# Changing a nanobody against a glyoxalase-family protein

The target is a glyoxalase/fosfomycin resistance/dioxygenase domain-containing protein from Pseudomonadota.

Target sequence: MLIASITPVLPCEAIEPVVAFWSRLGFSVAVSVPHGEVLGFAILDDGQTQLMYQTRASLREDAAALADAAEGSRTLLFIKVDDLDAVHRAVGDAPGVFPKRQTFYGSTEFAVTDPAGHVVTFAQFPEQADAGTD

Starting nanobody, numbered sequentially like the target: QVQLVESGGGLVQAGASLRLSCAASGSSVLIRNNPMGWYRQAPGKQRELVAAINALGTSTNYADSVKGRFTISRDRAKNMVYLQMNSLKPEDTAVYYCNFNFGYLRFGYESWGQGTQVTVSS

All interfaces here are computer models, and their effects on binding are predicted rather than measured.

## L to W at position 105

The first design changes L to W at position 105, in CDR3, and is predicted to bind about the same as the starting nanobody, which remains the running best. Both side chains rest on the target's helical residues D62, A63 and L66, so the larger ring finds no new partner.

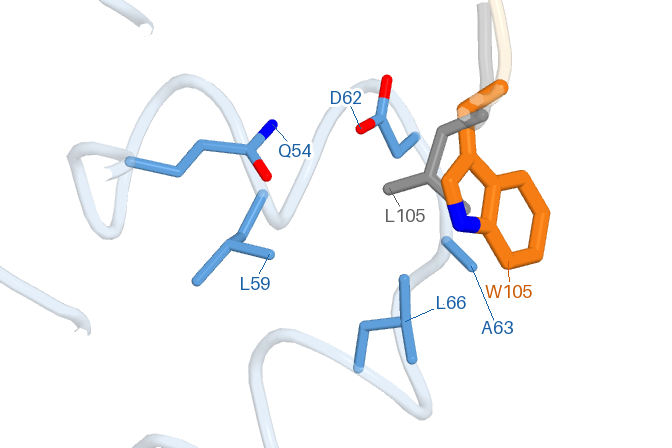
L to W at position 105 near target D62, A63 and L66, with the old side chain gray, the new one orange and target residues blue. Here and below, any dashes link polar atoms that lie close in one sampled model; some don't hold up in repeat predictions, and the text doesn't count them.

## L to F at position 30

With L to F at position 30, in CDR1, the nanobody seems in the model to bind more strongly. L30 only grazes the target, whereas F30 settles against target A30, V31 and I43 and makes a backbone hydrogen bond to D45. The broad ring probably covers this nonpolar strand surface better. This design becomes the running best.

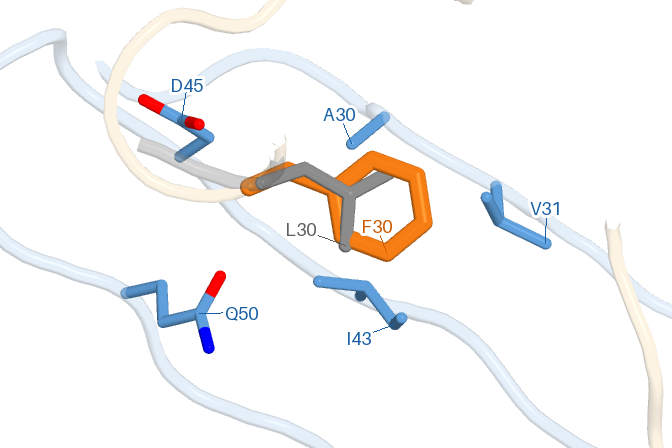
L to F at position 30, with target A30, V31, I43 and D45.

## F to V at position 102

Predicted affinity for F to V at position 102, in CDR3, is severely compromised. F102 lies against target I43 and M52, but the variant yields no reliable bound structure. V may be too short to reach this hydrophobic patch.

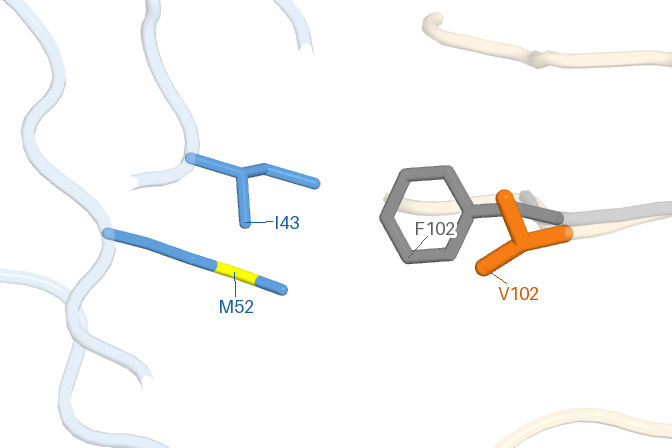
F to V at position 102, with target I43 and M52.

## F to Y at position 107

Changing F to Y at position 107, in CDR3, is expected to leave the nanobody less able to bind. Y107 keeps the contacts with target V33 and F41 and adds a hydrogen bond to S58. The contacts do not explain the decline, but they show that an added hydrogen bond need not help.

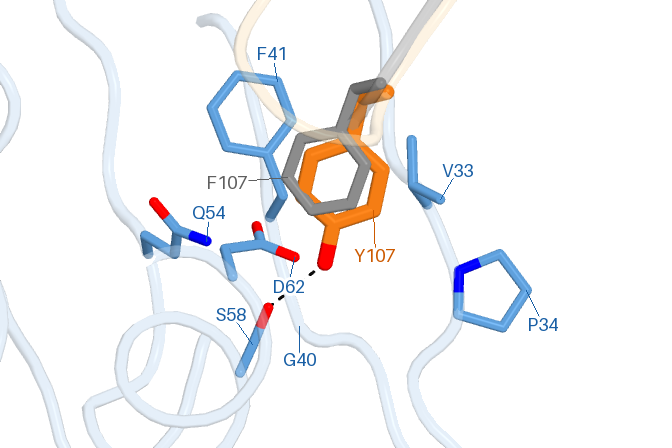
F to Y at position 107, with target V33, F41 and S58.

## V to L at position 29

So, V to L at position 29, in CDR1, versus the running best: the variant is predicted to bind far more weakly. The nanobody's V29 nestles against target D45 and the stretch from G47 to Q50, with a backbone hydrogen bond to D45. L29 loses D45 and G47, suggesting that a longer side chain pushes CDR1 away from this turn.

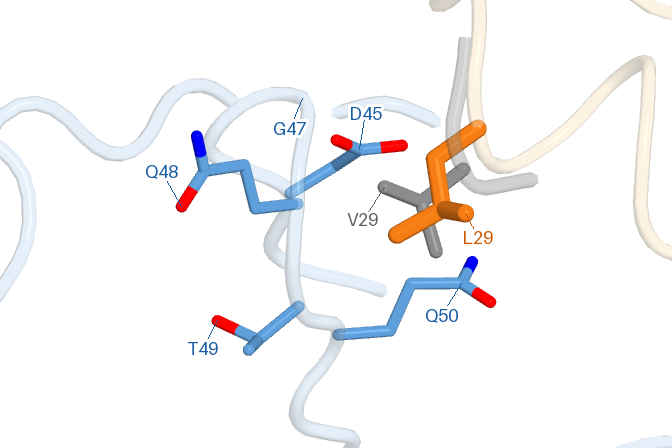
V to L at position 29, with target D45 and G47 through Q50.

## F to N at position 102

The design with F to N at position 102 seems, by prediction, to bind much less strongly than the running best. As with V, the model cannot place the nanobody with confidence. A small polar amide is probably a poor substitute for a ring against target I43 and M52.

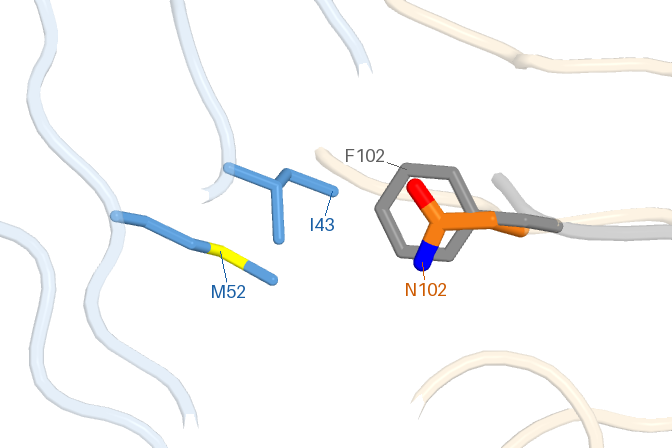
F to N at position 102, with target I43 and M52.

## F to N at position 107

For F to N at position 107, computed affinity is improved. N107 still touches target V33 and F41 and adds a hydrogen bond to D62, although the nanobody's Y104 loses its bond to target Q54. A compact polar group may suit this boundary between nonpolar strand residues and an acidic helix better than either ring. This design is the new running best.

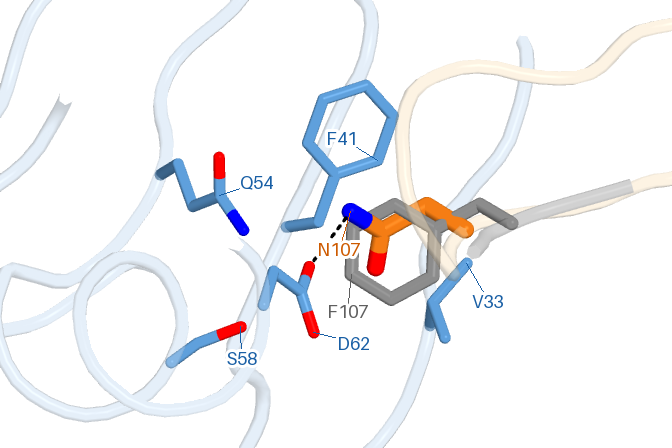
F to N at position 107, with target V33, F41 and D62.

## R to F at position 32

Changing R to F at position 32, in CDR1, is predicted to leave the nanobody far less able to bind. R32 only brushes target G47 and Q48, and F32 has no stable contact. Further away, the nanobody's Q1, S27 and F30 all lose hold of target A30. A lightly engaged residue may therefore matter through how it positions its loop.

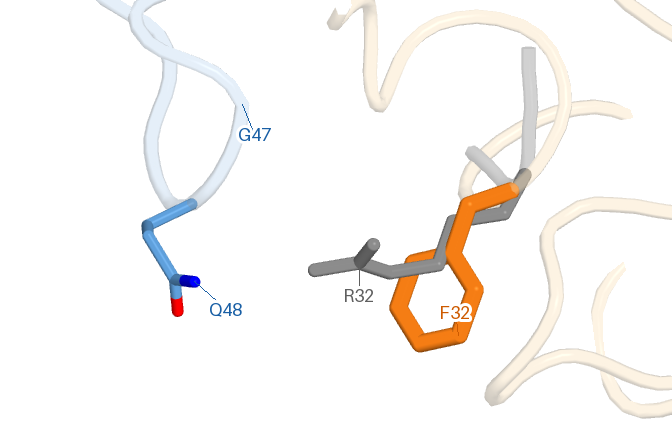
R to F at position 32, with target G47 and Q48.

## N to T at position 33 and Y to V at position 109

This design pairs N to T at position 33, in CDR1, with Y to V at position 109, in CDR3, and its modelled binding is weaker than that of the running best. T33 sits closer against target S5, and V109 keeps the contact with target V31. However, backbone hydrogen bonds from the nanobody's Q1 to target A30 and from its F30 to target D45 disappear. Neither change is tested alone, so the blame cannot be assigned.

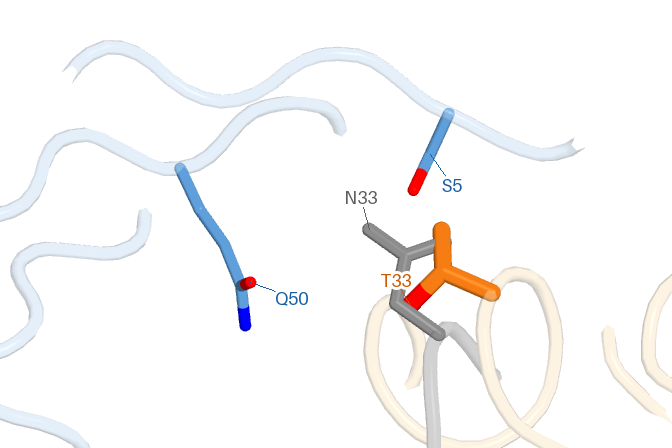
N to T at position 33, with target S5 and Q50.

## N to D at position 33

With N to D at position 33, the nanobody appears in the model to bind about as strongly as the running best. Both residues merely skim target S5 and Q50, which may be why a negative charge is tolerated here. N33 stays.

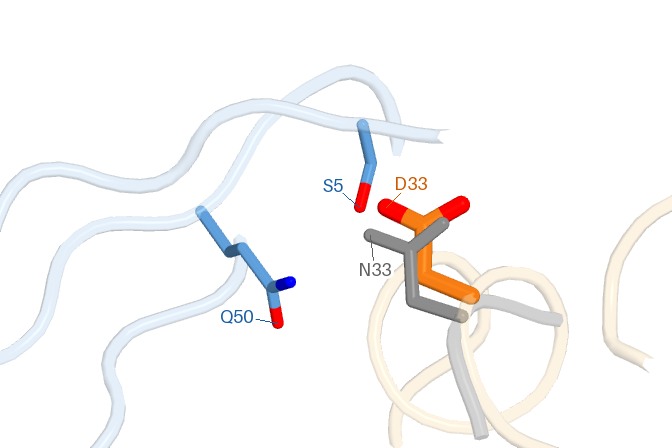
N to D at position 33, with target S5 and Q50.

## S to I at position 27

Predicted affinity for S to I at position 27, in CDR1, is badly compromised. I27 touches target A30 and D45 just as S27 does, but the nanobody's Q1 and V29 lose their backbone hydrogen bonds to those same residues. New bonds form to target G47 and Q50, suggesting that the branched side chain shifts the loop into a less favorable position.

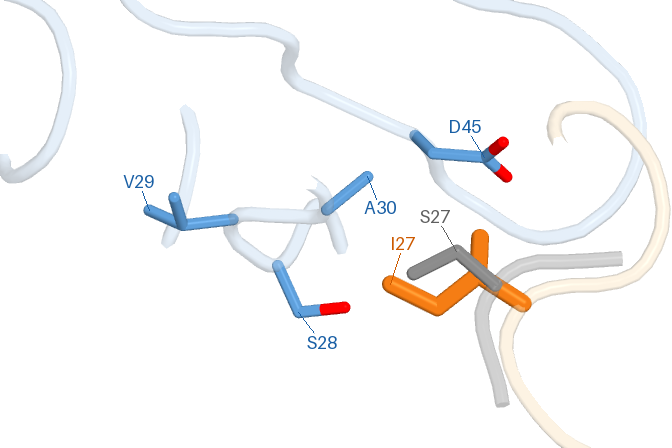
S to I at position 27, with target A30 and D45.

## Y to L at position 104

Changing Y to L at position 104, in CDR3, is expected to leave the nanobody much less able to bind. Y104 spans target V9 and F41, while L104 reaches only F41. The neighboring L105 and R106 also lose packing against target A63, L66 and D62, so the ring probably helps brace CDR3 against the helical part of the site.

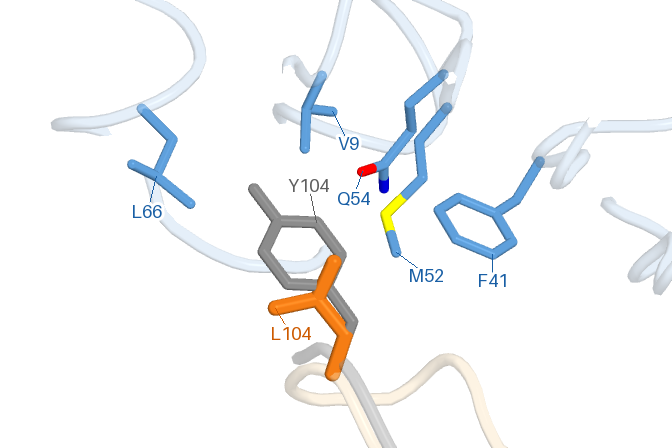
Y to L at position 104, with target V9, F41 and L66.

## F to M at position 102

So, F to M at position 102 versus the running best: the variant is predicted to bind more weakly. F102 now touches target F41, I43 and M52, whereas M102 keeps I43 and trades the others for V31. The loss is milder than with V or N, suggesting that a long nonpolar chain can partly stand in for the ring.

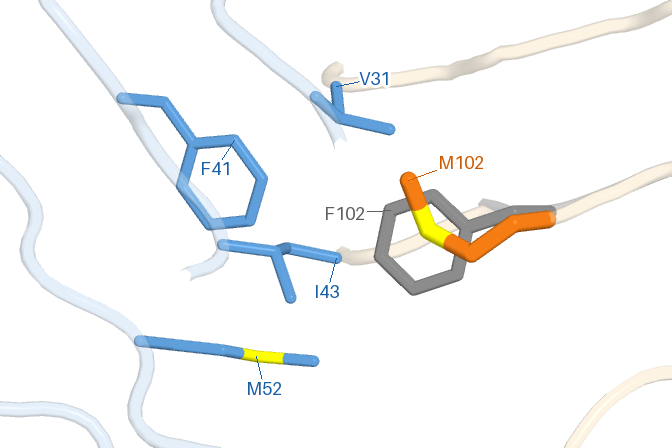
F to M at position 102, with target V31, F41, I43 and M52.

## F to P at position 30

The design with F to P at position 30 seems, in the model, to bind less strongly. P30 retains only target A30, giving up V31, I43 and the backbone hydrogen bond to D45. P has a short reach and no backbone NH to donate, and either could contribute.

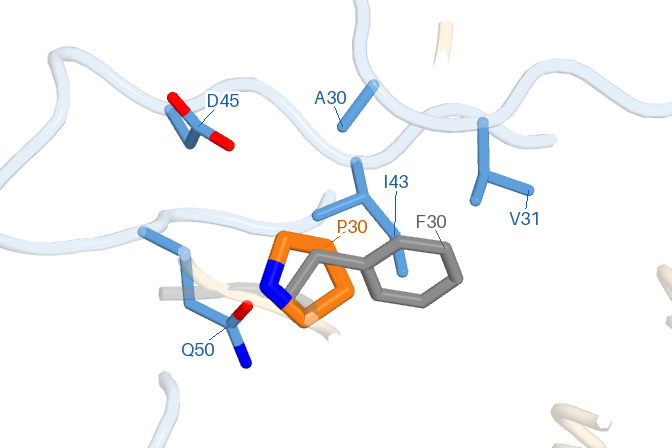
F to P at position 30, with target A30, V31, I43 and D45.

## V to A at position 29 and L to W at position 105

For V to A at position 29 together with L to W at position 105, predicted affinity is improved, and the design becomes the running best. The nanobody's A29 touches less of the target's turn but keeps its backbone hydrogen bond to D45. Around it, S28 meets target G47, F30 gains a backbone bond to target Q50, and R32 bonds to the backbone of target G47. W105 keeps the partners of L105.

Since W105 alone was neutral in the starting nanobody, a smaller residue letting CDR1 sit closer is a plausible explanation. A29 is never tested alone, though, so the gain belongs to the pair.

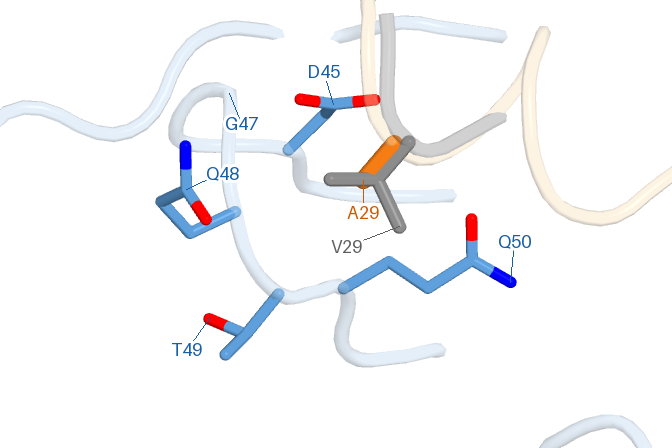
V to A at position 29, with target D45 and G47 through Q50.

## F to M at position 30

Changing F to M at position 30 is predicted to leave the nanobody far less able to bind. M30 still touches target V31 and I43, but loses A30 and the backbone hydrogen bonds to D45 and Q50. The nanobody's A29 also loses its bond to D45. Since L and P also trail F here, the flat ring's shape probably matters beyond hydrophobicity alone.

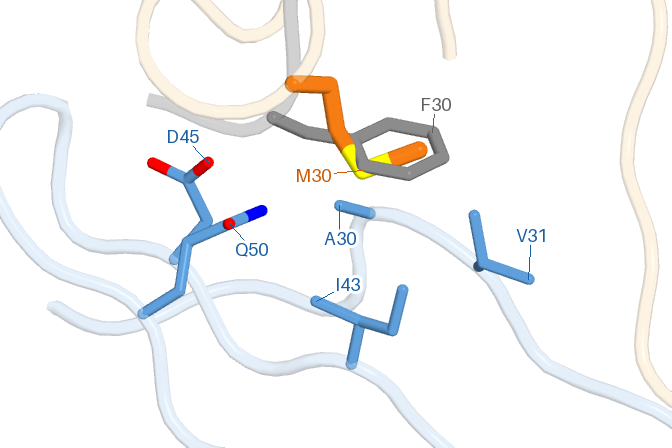
F to M at position 30, with target A30, V31, I43, D45 and Q50.

## N to D at position 107

So, N to D at position 107 versus the running best: predicted binding is far weaker, and no dependable bound structure emerges. N107 hydrogen-bonds to target D62. D has nearly the same shape, but replaces the amide donor with a negative charge that would likely repel D62.

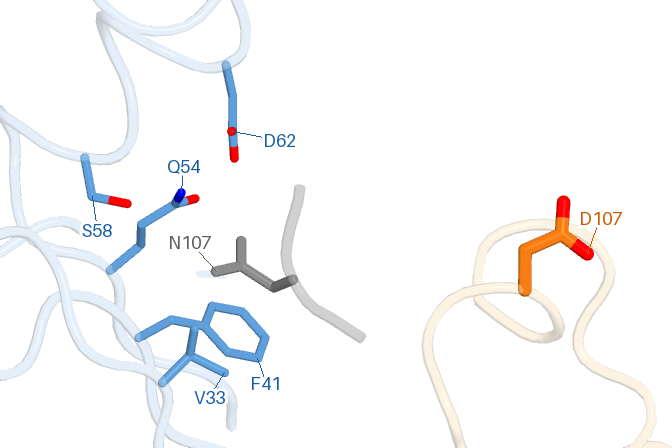
N to D at position 107, laid onto the earlier design's pose, with target V33, F41 and D62.

## What the predictions favor

The best design overall carries A29, F30, W105 and N107. It has a confidently modelled interface and is predicted to bind far better than the starting nanobody.

Final sequence: QVQLVESGGGLVQAGASLRLSCAASGSSAFIRNNPMGWYRQAPGKQRELVAAINALGTSTNYADSVKGRFTISRDRAKNMVYLQMNSLKPEDTAVYYCNFNFGYWRNGYESWGQGTQVTVSS

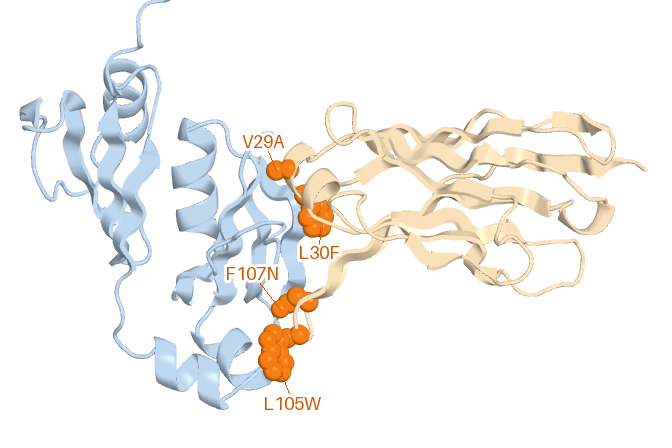
The final complex, with the target pale blue, the nanobody pale orange and side chains that differ from the start as orange spheres.

The predictions favor aromatic rings on the target's hydrophobic strands: F30 against target A30, V31 and I43, F102 against F41, I43 and M52, and Y104 against V9 and F41. Every non-aromatic alternative tried at these positions fares worse.

Beside the target's turn from D45 to Q50, they favor small residues at nanobody positions 27 and 29, apparently preserving backbone hydrogen bonds, and R over F at position 32. Near target D62, position 107 does best with a compact, neutral hydrogen-bond donor, while position 105 accepts L or W. The changes to avoid are added bulk at 27 or 29, loss of a ring at 30, 102 or 104, and a negative charge at 107.